The starting design was a 64-residue minibinder with two helices joined by an acidic loop, modelled against a DUF559 domain-containing protein from the Patescibacteria group.

Target: MNKKRTLTLKGDPQNLPFKRYLKQNLTYPERLLWNKLRNRQLGYKYRRQHGIGLYILDFYCPELKLSIEIDGVTHETSLQIYNDIRKTSFLEKLGVTVIRFYNSEVVCNLEGIIEKIVEIQNKLKV

Starting design: NEEKLKKLKEFFISEYEEYLENIKEKLETGEDGYDEDDFIEDAKSQAKYLYIAYQEFKEEILAQ

Structure prediction before any mutation:
Amino acid sequence: MNKKRTLTLKGDPQNLPFKRYLKQNLTYPERLLWNKLRNRQLGYKYRRQHGIGLYILDFYCPELKLSIEIDGVTHETSLQIYNDIRKTSFLEKLGVTVIRFYNSEVVCNLEGIIEKIVEIQNKLKV
Amino acid sequence: NEEKLKKLKEFFISEYEEYLENIKEKLETGEDGYDEDDFIEDAKSQAKYLYIAYQEFKEEILAQ
């Protein structure tokens, strides 16, 4: 699920997204994953709903520059797809590694998700 | 294009100010163990990241 802040600017900042208070209203899959990431349980400090540039990341580890995104099953509009591509491109330019999981994967296979995250953490370890 | 560039600068300044307000709130509440080192790191890195994003949009405007 992408965050509320949608960037649709094509050189015209007057099209700002509605200002949103960044809140702790996590979806159920986000809550499941956060309960495993928080408090350095996997060895690293993660932040939720973390801002980089104009984008908000679901979960982010600054030490590893690792972003973990939980995506819905459907991409509902061409604009949403475009914004996701632009977000990923921007983050990769900054050296941020992005890994993505579907909501269903988090709900149905949380242990597998955690194993994958730990594997990626070990690959990115300095 | 001068008017668009002026608005673009104002937008990114406003975004940075809003971001700082948000992480100040995190620091005040101590949410998820957020501390002064986290705050300083985020303030510094976000300034850099927003500048990079600003330059991308600026280039798009000037390419027209």

The binder's loop and the beginning of its second helix faced the target's basic K45, R47 and R48. Further along, that helix lay across target I52, G53, L54, F90 and L94, ending in salt bridges to target K93 and R86. The first helix covered target G51 and L54. All structures and rankings here came from computation, and none was checked by experiment. Each mutant was compared with the template, the best design up to that point, and every substitution refers to the binder.

In K7L/F12Y/L50K, the original K7 had no stable contact, F12 rested on target L54, and L50 covered target G53 and L54. The mutant scored far below the template and could not be placed reliably. A lysine facing nonpolar surface was a plausible cause, although the substitutions were not separated.

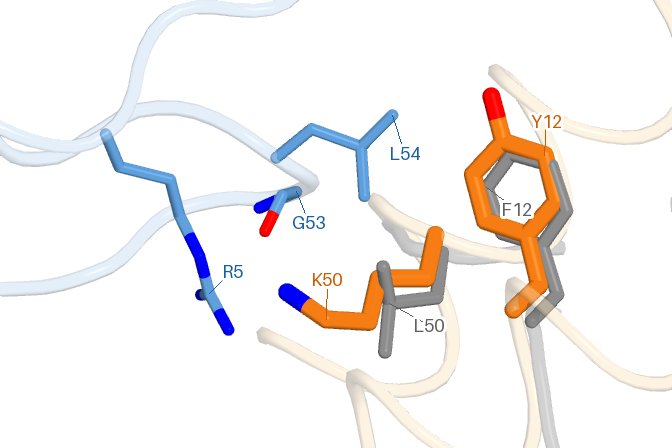
L50K and F12Y overlaid on the template's pose near target R5, G53 and L54, with old side chains gray, new ones orange and target residues blue. Dashes in these pictures mark polar contacts in a single prediction; the text follows the consensus of the predictions, so the two can differ.

E18D/Y49L altered a glutamate that grazed target R5 and a tyrosine lying against target I52 and L94. Its score fell far below the template's, with no dependable binding mode. Leucine may have covered that hydrophobic patch less well than a ring.

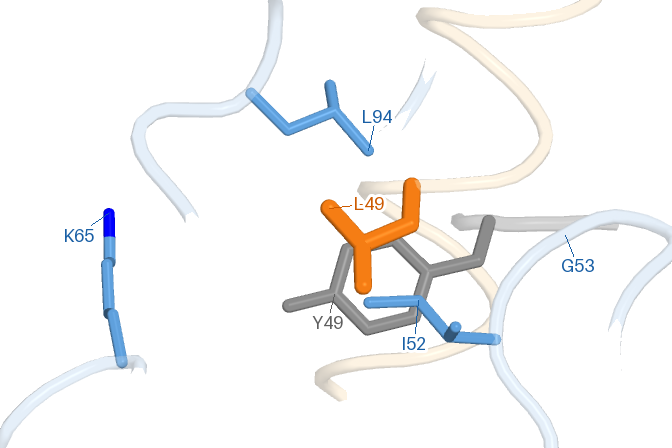
Y49L beside target I52 and L94.

E56K replaced a residue that leaned on target F90 and formed a salt bridge with target K93. This substitution alone put the design far below the template and left its position uncertain. Charge reversal probably turned attraction to target K93 into repulsion.

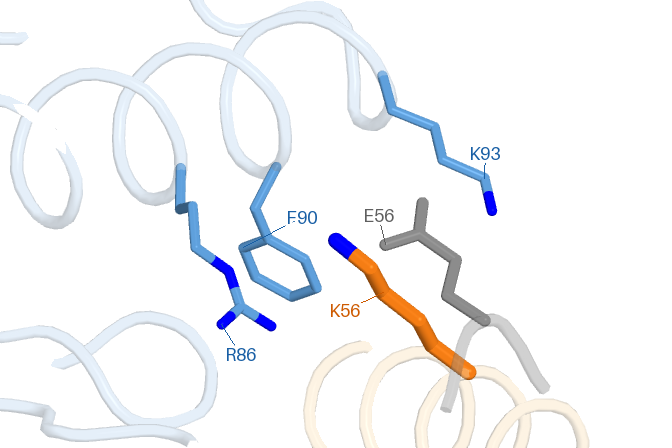
E56K with target R86, F90 and K93.

D32T/D38E/D42E changed three aspartates: D32 met target W34 and R48, D38 paired with target K45 and R47, and D42 with target R47. The mutant came in far below the template, without a credible pose. Either the lost charge at 32 or the longer acids could have disturbed the pairing.

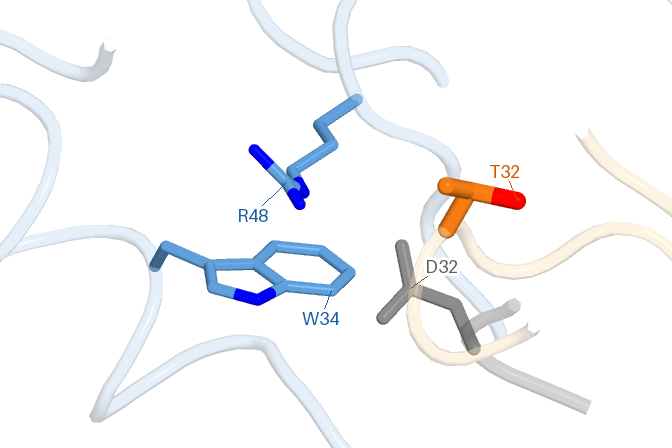
D32T near target W34 and R48.

In E25Q/E41R, E25 had been free of the target, while E41 formed a salt bridge with target R47. The result was far below the template. Q25 remained free, but R41 brought a positive charge close to target R47, making repulsion the likely explanation.

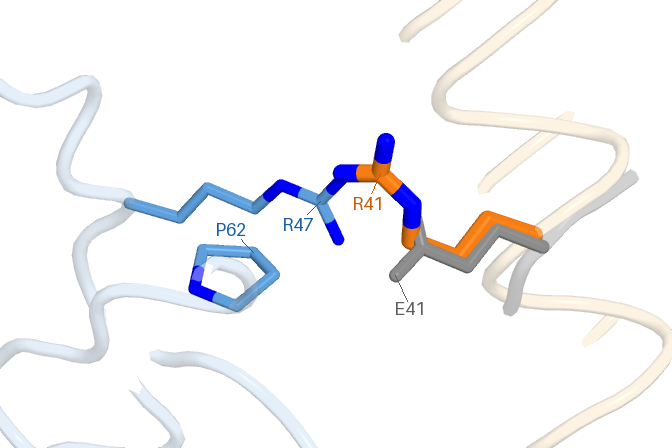
E41R with target R47 and P62.

Q46R exchanged a glutamine that lay on target I52 and hydrogen-bonded to the backbone of target G53. It scored far below the template, and no trustworthy complex emerged. The longer, charged arginine presumably could not reproduce that close fit.

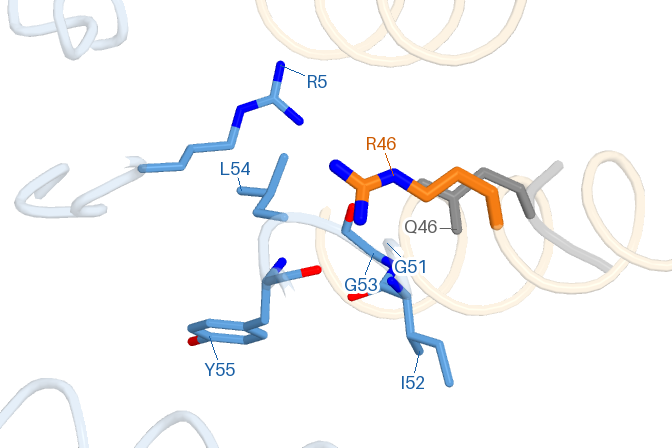
Q46R overlaid on the template's pose near target I52, G53 and L54.

Y19F/G33D involved a tyrosine against target G51 and a glycine whose backbone hydrogen-bonded to target K45. The mutant scored above the template and replaced it. F19 touched both target H50 and G51, and D33 kept the backbone bond. Binder N22, D42 and F57 gained contacts with target Y21, H50 and L16, respectively. Better ring packing or added negative charge near a basic surface could each have helped.

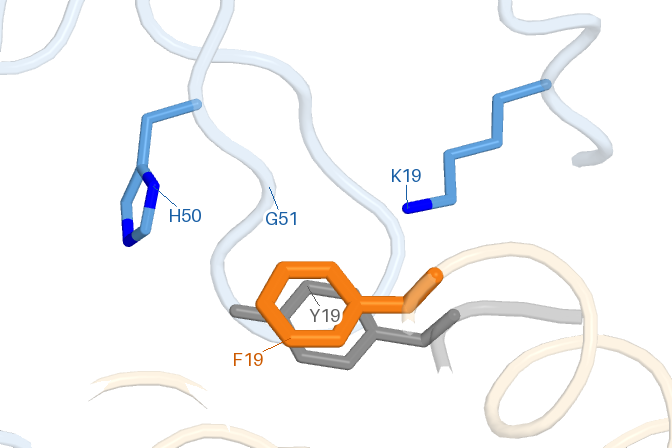
Y19F with target K19, H50 and G51.

A53L enlarged an alanine that sat against target F90. The score dropped far below the template's. L53 reached target G53 and L54 as well as F90, and other contacts appeared, but binder F19 lost target H50. The extra contacts did not explain the drop, though leucine may have crowded a tight space.

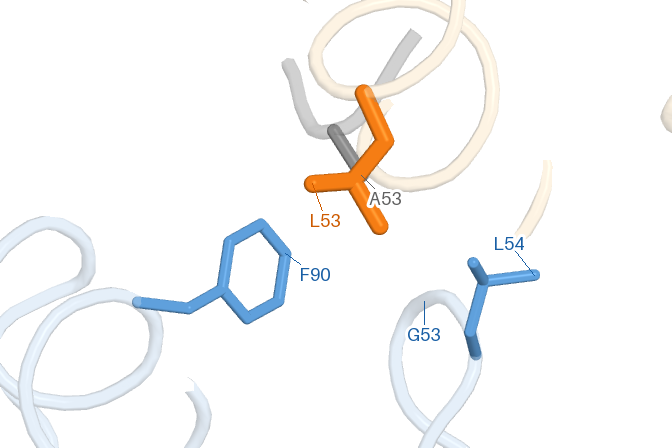
A53L among target G53, L54 and F90.

A53K/I61R changed the same alanine and an isoleucine touching target G11. This mutant landed far below the template, with no reliable placement. That was consistent with limited room at 53, though R61 may have contributed.

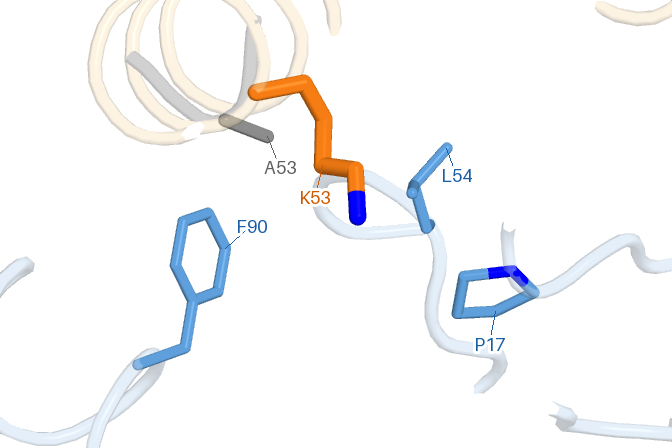
A53K overlaid on the template's pose near target P17, L54 and F90.

Before K7Y/E31T/L50Y, K7 brushed target P13, E31 paired with target R48, and L50 rested on target G53. The combination scored far below the template. Y7 still brushed target P13, and Y50 contacted target G53 and L54, hydrogen-bonding to the former's backbone. Binder D35 gained a salt bridge to target K45, but T31 only grazed target R48, and binder K26 lost its hydrogen bond to that residue's backbone. A loosened hold on target R48 or the bulk of Y50 may have been responsible.

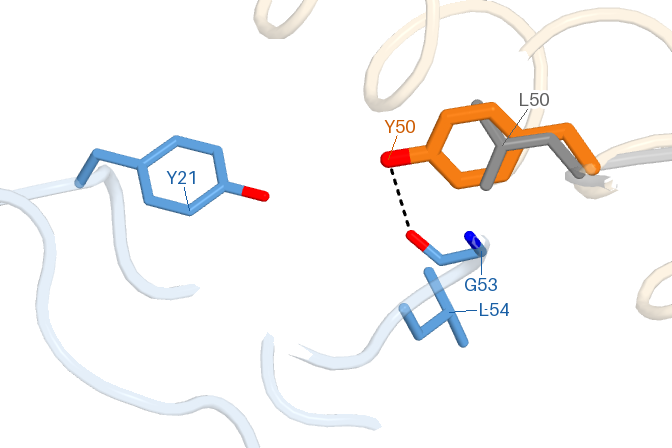
L50Y with target Y21, G53 and L54.

D42A/E60L removed an aspartate engaging target R47 and H50 and a glutamate then only skimming target K10, G11 and R86. It scored below the template. A42 hardly reached its former partners, and L60 found none. The binder shifted, forming new polar contacts around its loop while losing packing at F11, F19 and F57. The missing bridge to target R47 was a likely factor.

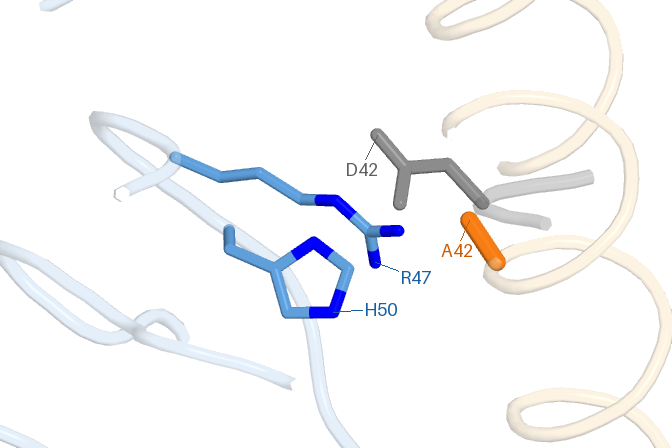
D42A beside target R47 and H50.

E18N neutralized a residue in marginal contact with target K19 and Y21. The mutant rose above the template and took its place. N18 merely brushed target R20, so the contacts offered no clear reason for the gain.

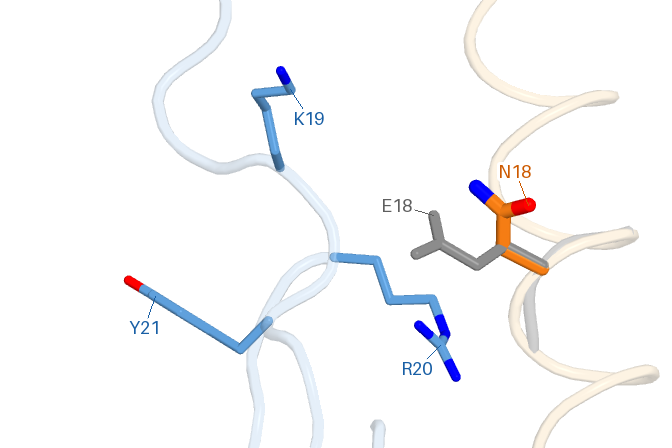
E18N near target K19, R20 and Y21.

In E15Q/N22D, E15 had rested on target L54, and N22 had no persistent partner in this template. The score was about level with the template's, and neither substitution was kept. Q15 stayed on target L54 and D22 paired with target R20, while binder K26 lost its bond to target R48. Gains and losses may have cancelled.

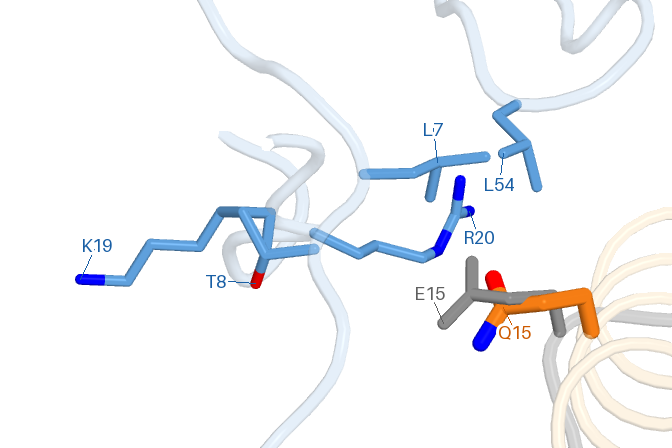
E15Q with target K19, R20 and L54.

E31D/Y49F shortened the acid paired with target R48 and removed the hydroxyl from the ring on target I52 and L94. The mutant fell below the template. F49 kept both contacts, but D31 lost its partner, the pose moved, and binder E41 no longer bridged to target R47. Aspartate was probably too short, although a role for the hydroxyl could not be excluded.

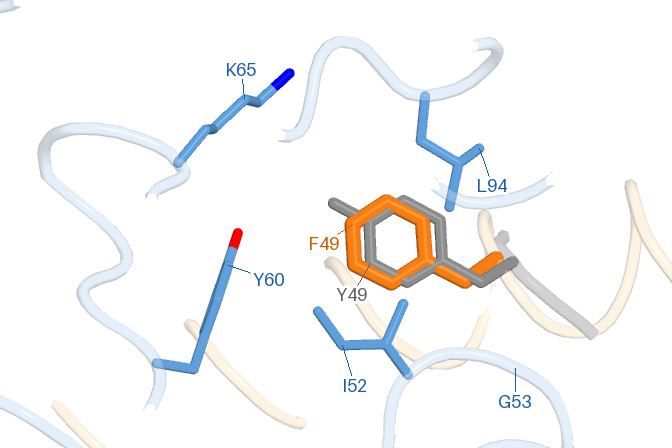
Y49F with target I52, Y60, K65 and L94.

S45A altered a serine with no lasting target contact. It roughly tied with the template, which was retained. A45 also stayed clear, while the binder shifted and its D32 traded target R48 for target R38 and N39, apparently an even exchange.

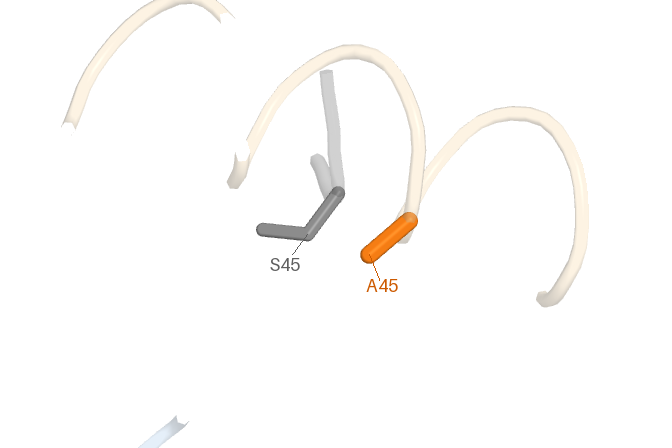
S45A, with no target residue close enough to draw.

F19L/I52H/E60G changed residues that met target H50 and G51, target L94, and target R86, respectively. Its score was far below the template's, and its binding mode was unresolved. Losing the ring, the nonpolar contact or the salt bridge could each have mattered, as could glycine's tendency to destabilize helices.

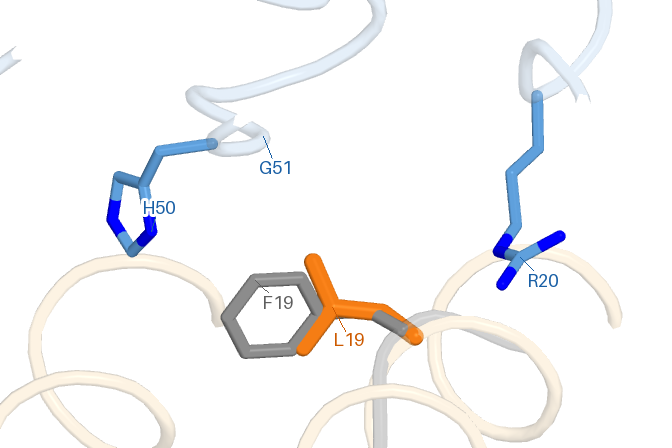
F19L overlaid on the template's pose near target R20, H50 and G51.

N22D changed only the asparagine that lacked a regular partner. The mutant scored below the template. D22 just grazed target K23, without the earlier bridge to target R20, and binder K26 again lost its bond to target R48. Comparison with E15Q/N22D suggested that Q15 had offset a cost of D22.

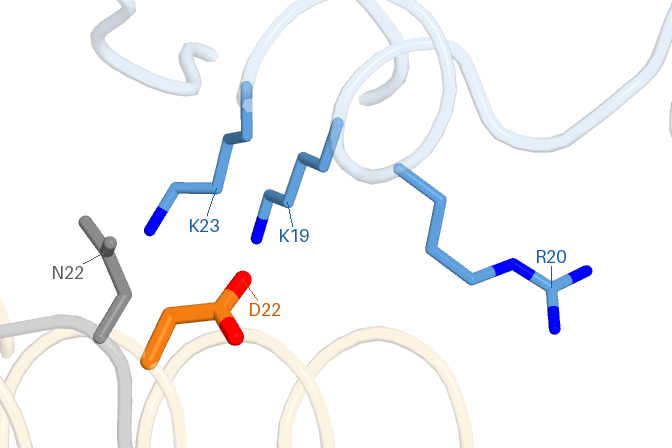
N22D near target K19, R20 and K23.

F12V/E15Q/I40N changed two residues lying on target L54 and an isoleucine away from the interface. It scored above the template and succeeded it. Q15 held its contact, V12 and N40 made no stable ones, and binder A53 reached target L54. Binder D32 moved from target R48 to R38 and N39, and binder E41 lost its bridge to target R47. A neutral residue at 15 may have suited the neighboring leucine, but the credit could not be assigned.

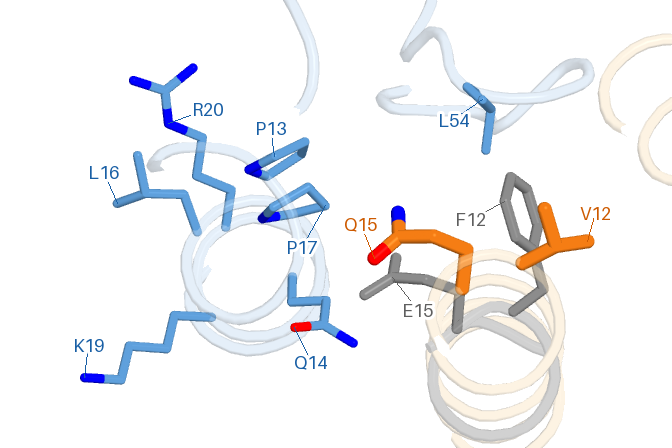
E15Q and F12V with target L16, P17, R20 and L54.

That mutant was the best overall. Carrying F12V/E15Q/E18N/Y19F/G33D/I40N, it scored far above the starting design and had a confidently predicted interface.

Final design: NEEKLKKLKEFVISQYENFLENIKEKLETGEDDYDEDDFNEDAKSQAKYLYIAYQEFKEEILAQ

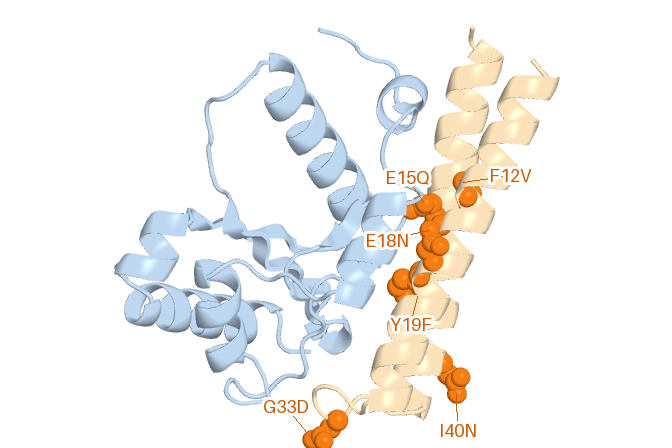
The final complex, with the target pale blue, the binder pale orange and side chains that differ from the start as orange spheres.

The predictions favored a binder that met this target's basic patches with acids and the surface between them with closely fitted, uncharged side chains. Binder E31, D38 and D42 served target R48, K45 and R47, while binder E56 and E60 served target K93 and R86. In the middle, the preferred arrangement had Q46 bonding to the target G53 backbone, Y49 over target I52 and L94, L50 over target G53 and L54, and a small A53 against target F90. Binder F11 and F57 also covered target L54, and F19 lay on target H50 and G51. Neutral amides were favored at binder positions 15, 18 and 22, and position 12 did not need a ring.

The clearest things to avoid, each tested alone, were lysine at 56, arginine at 46, leucine at 53 and, less severely, aspartate at 22. Combined mutants also argued against positive charge at 41 or 50, shortening or removing the acids facing target R47 and R48, and losing the rings at 19 and 49.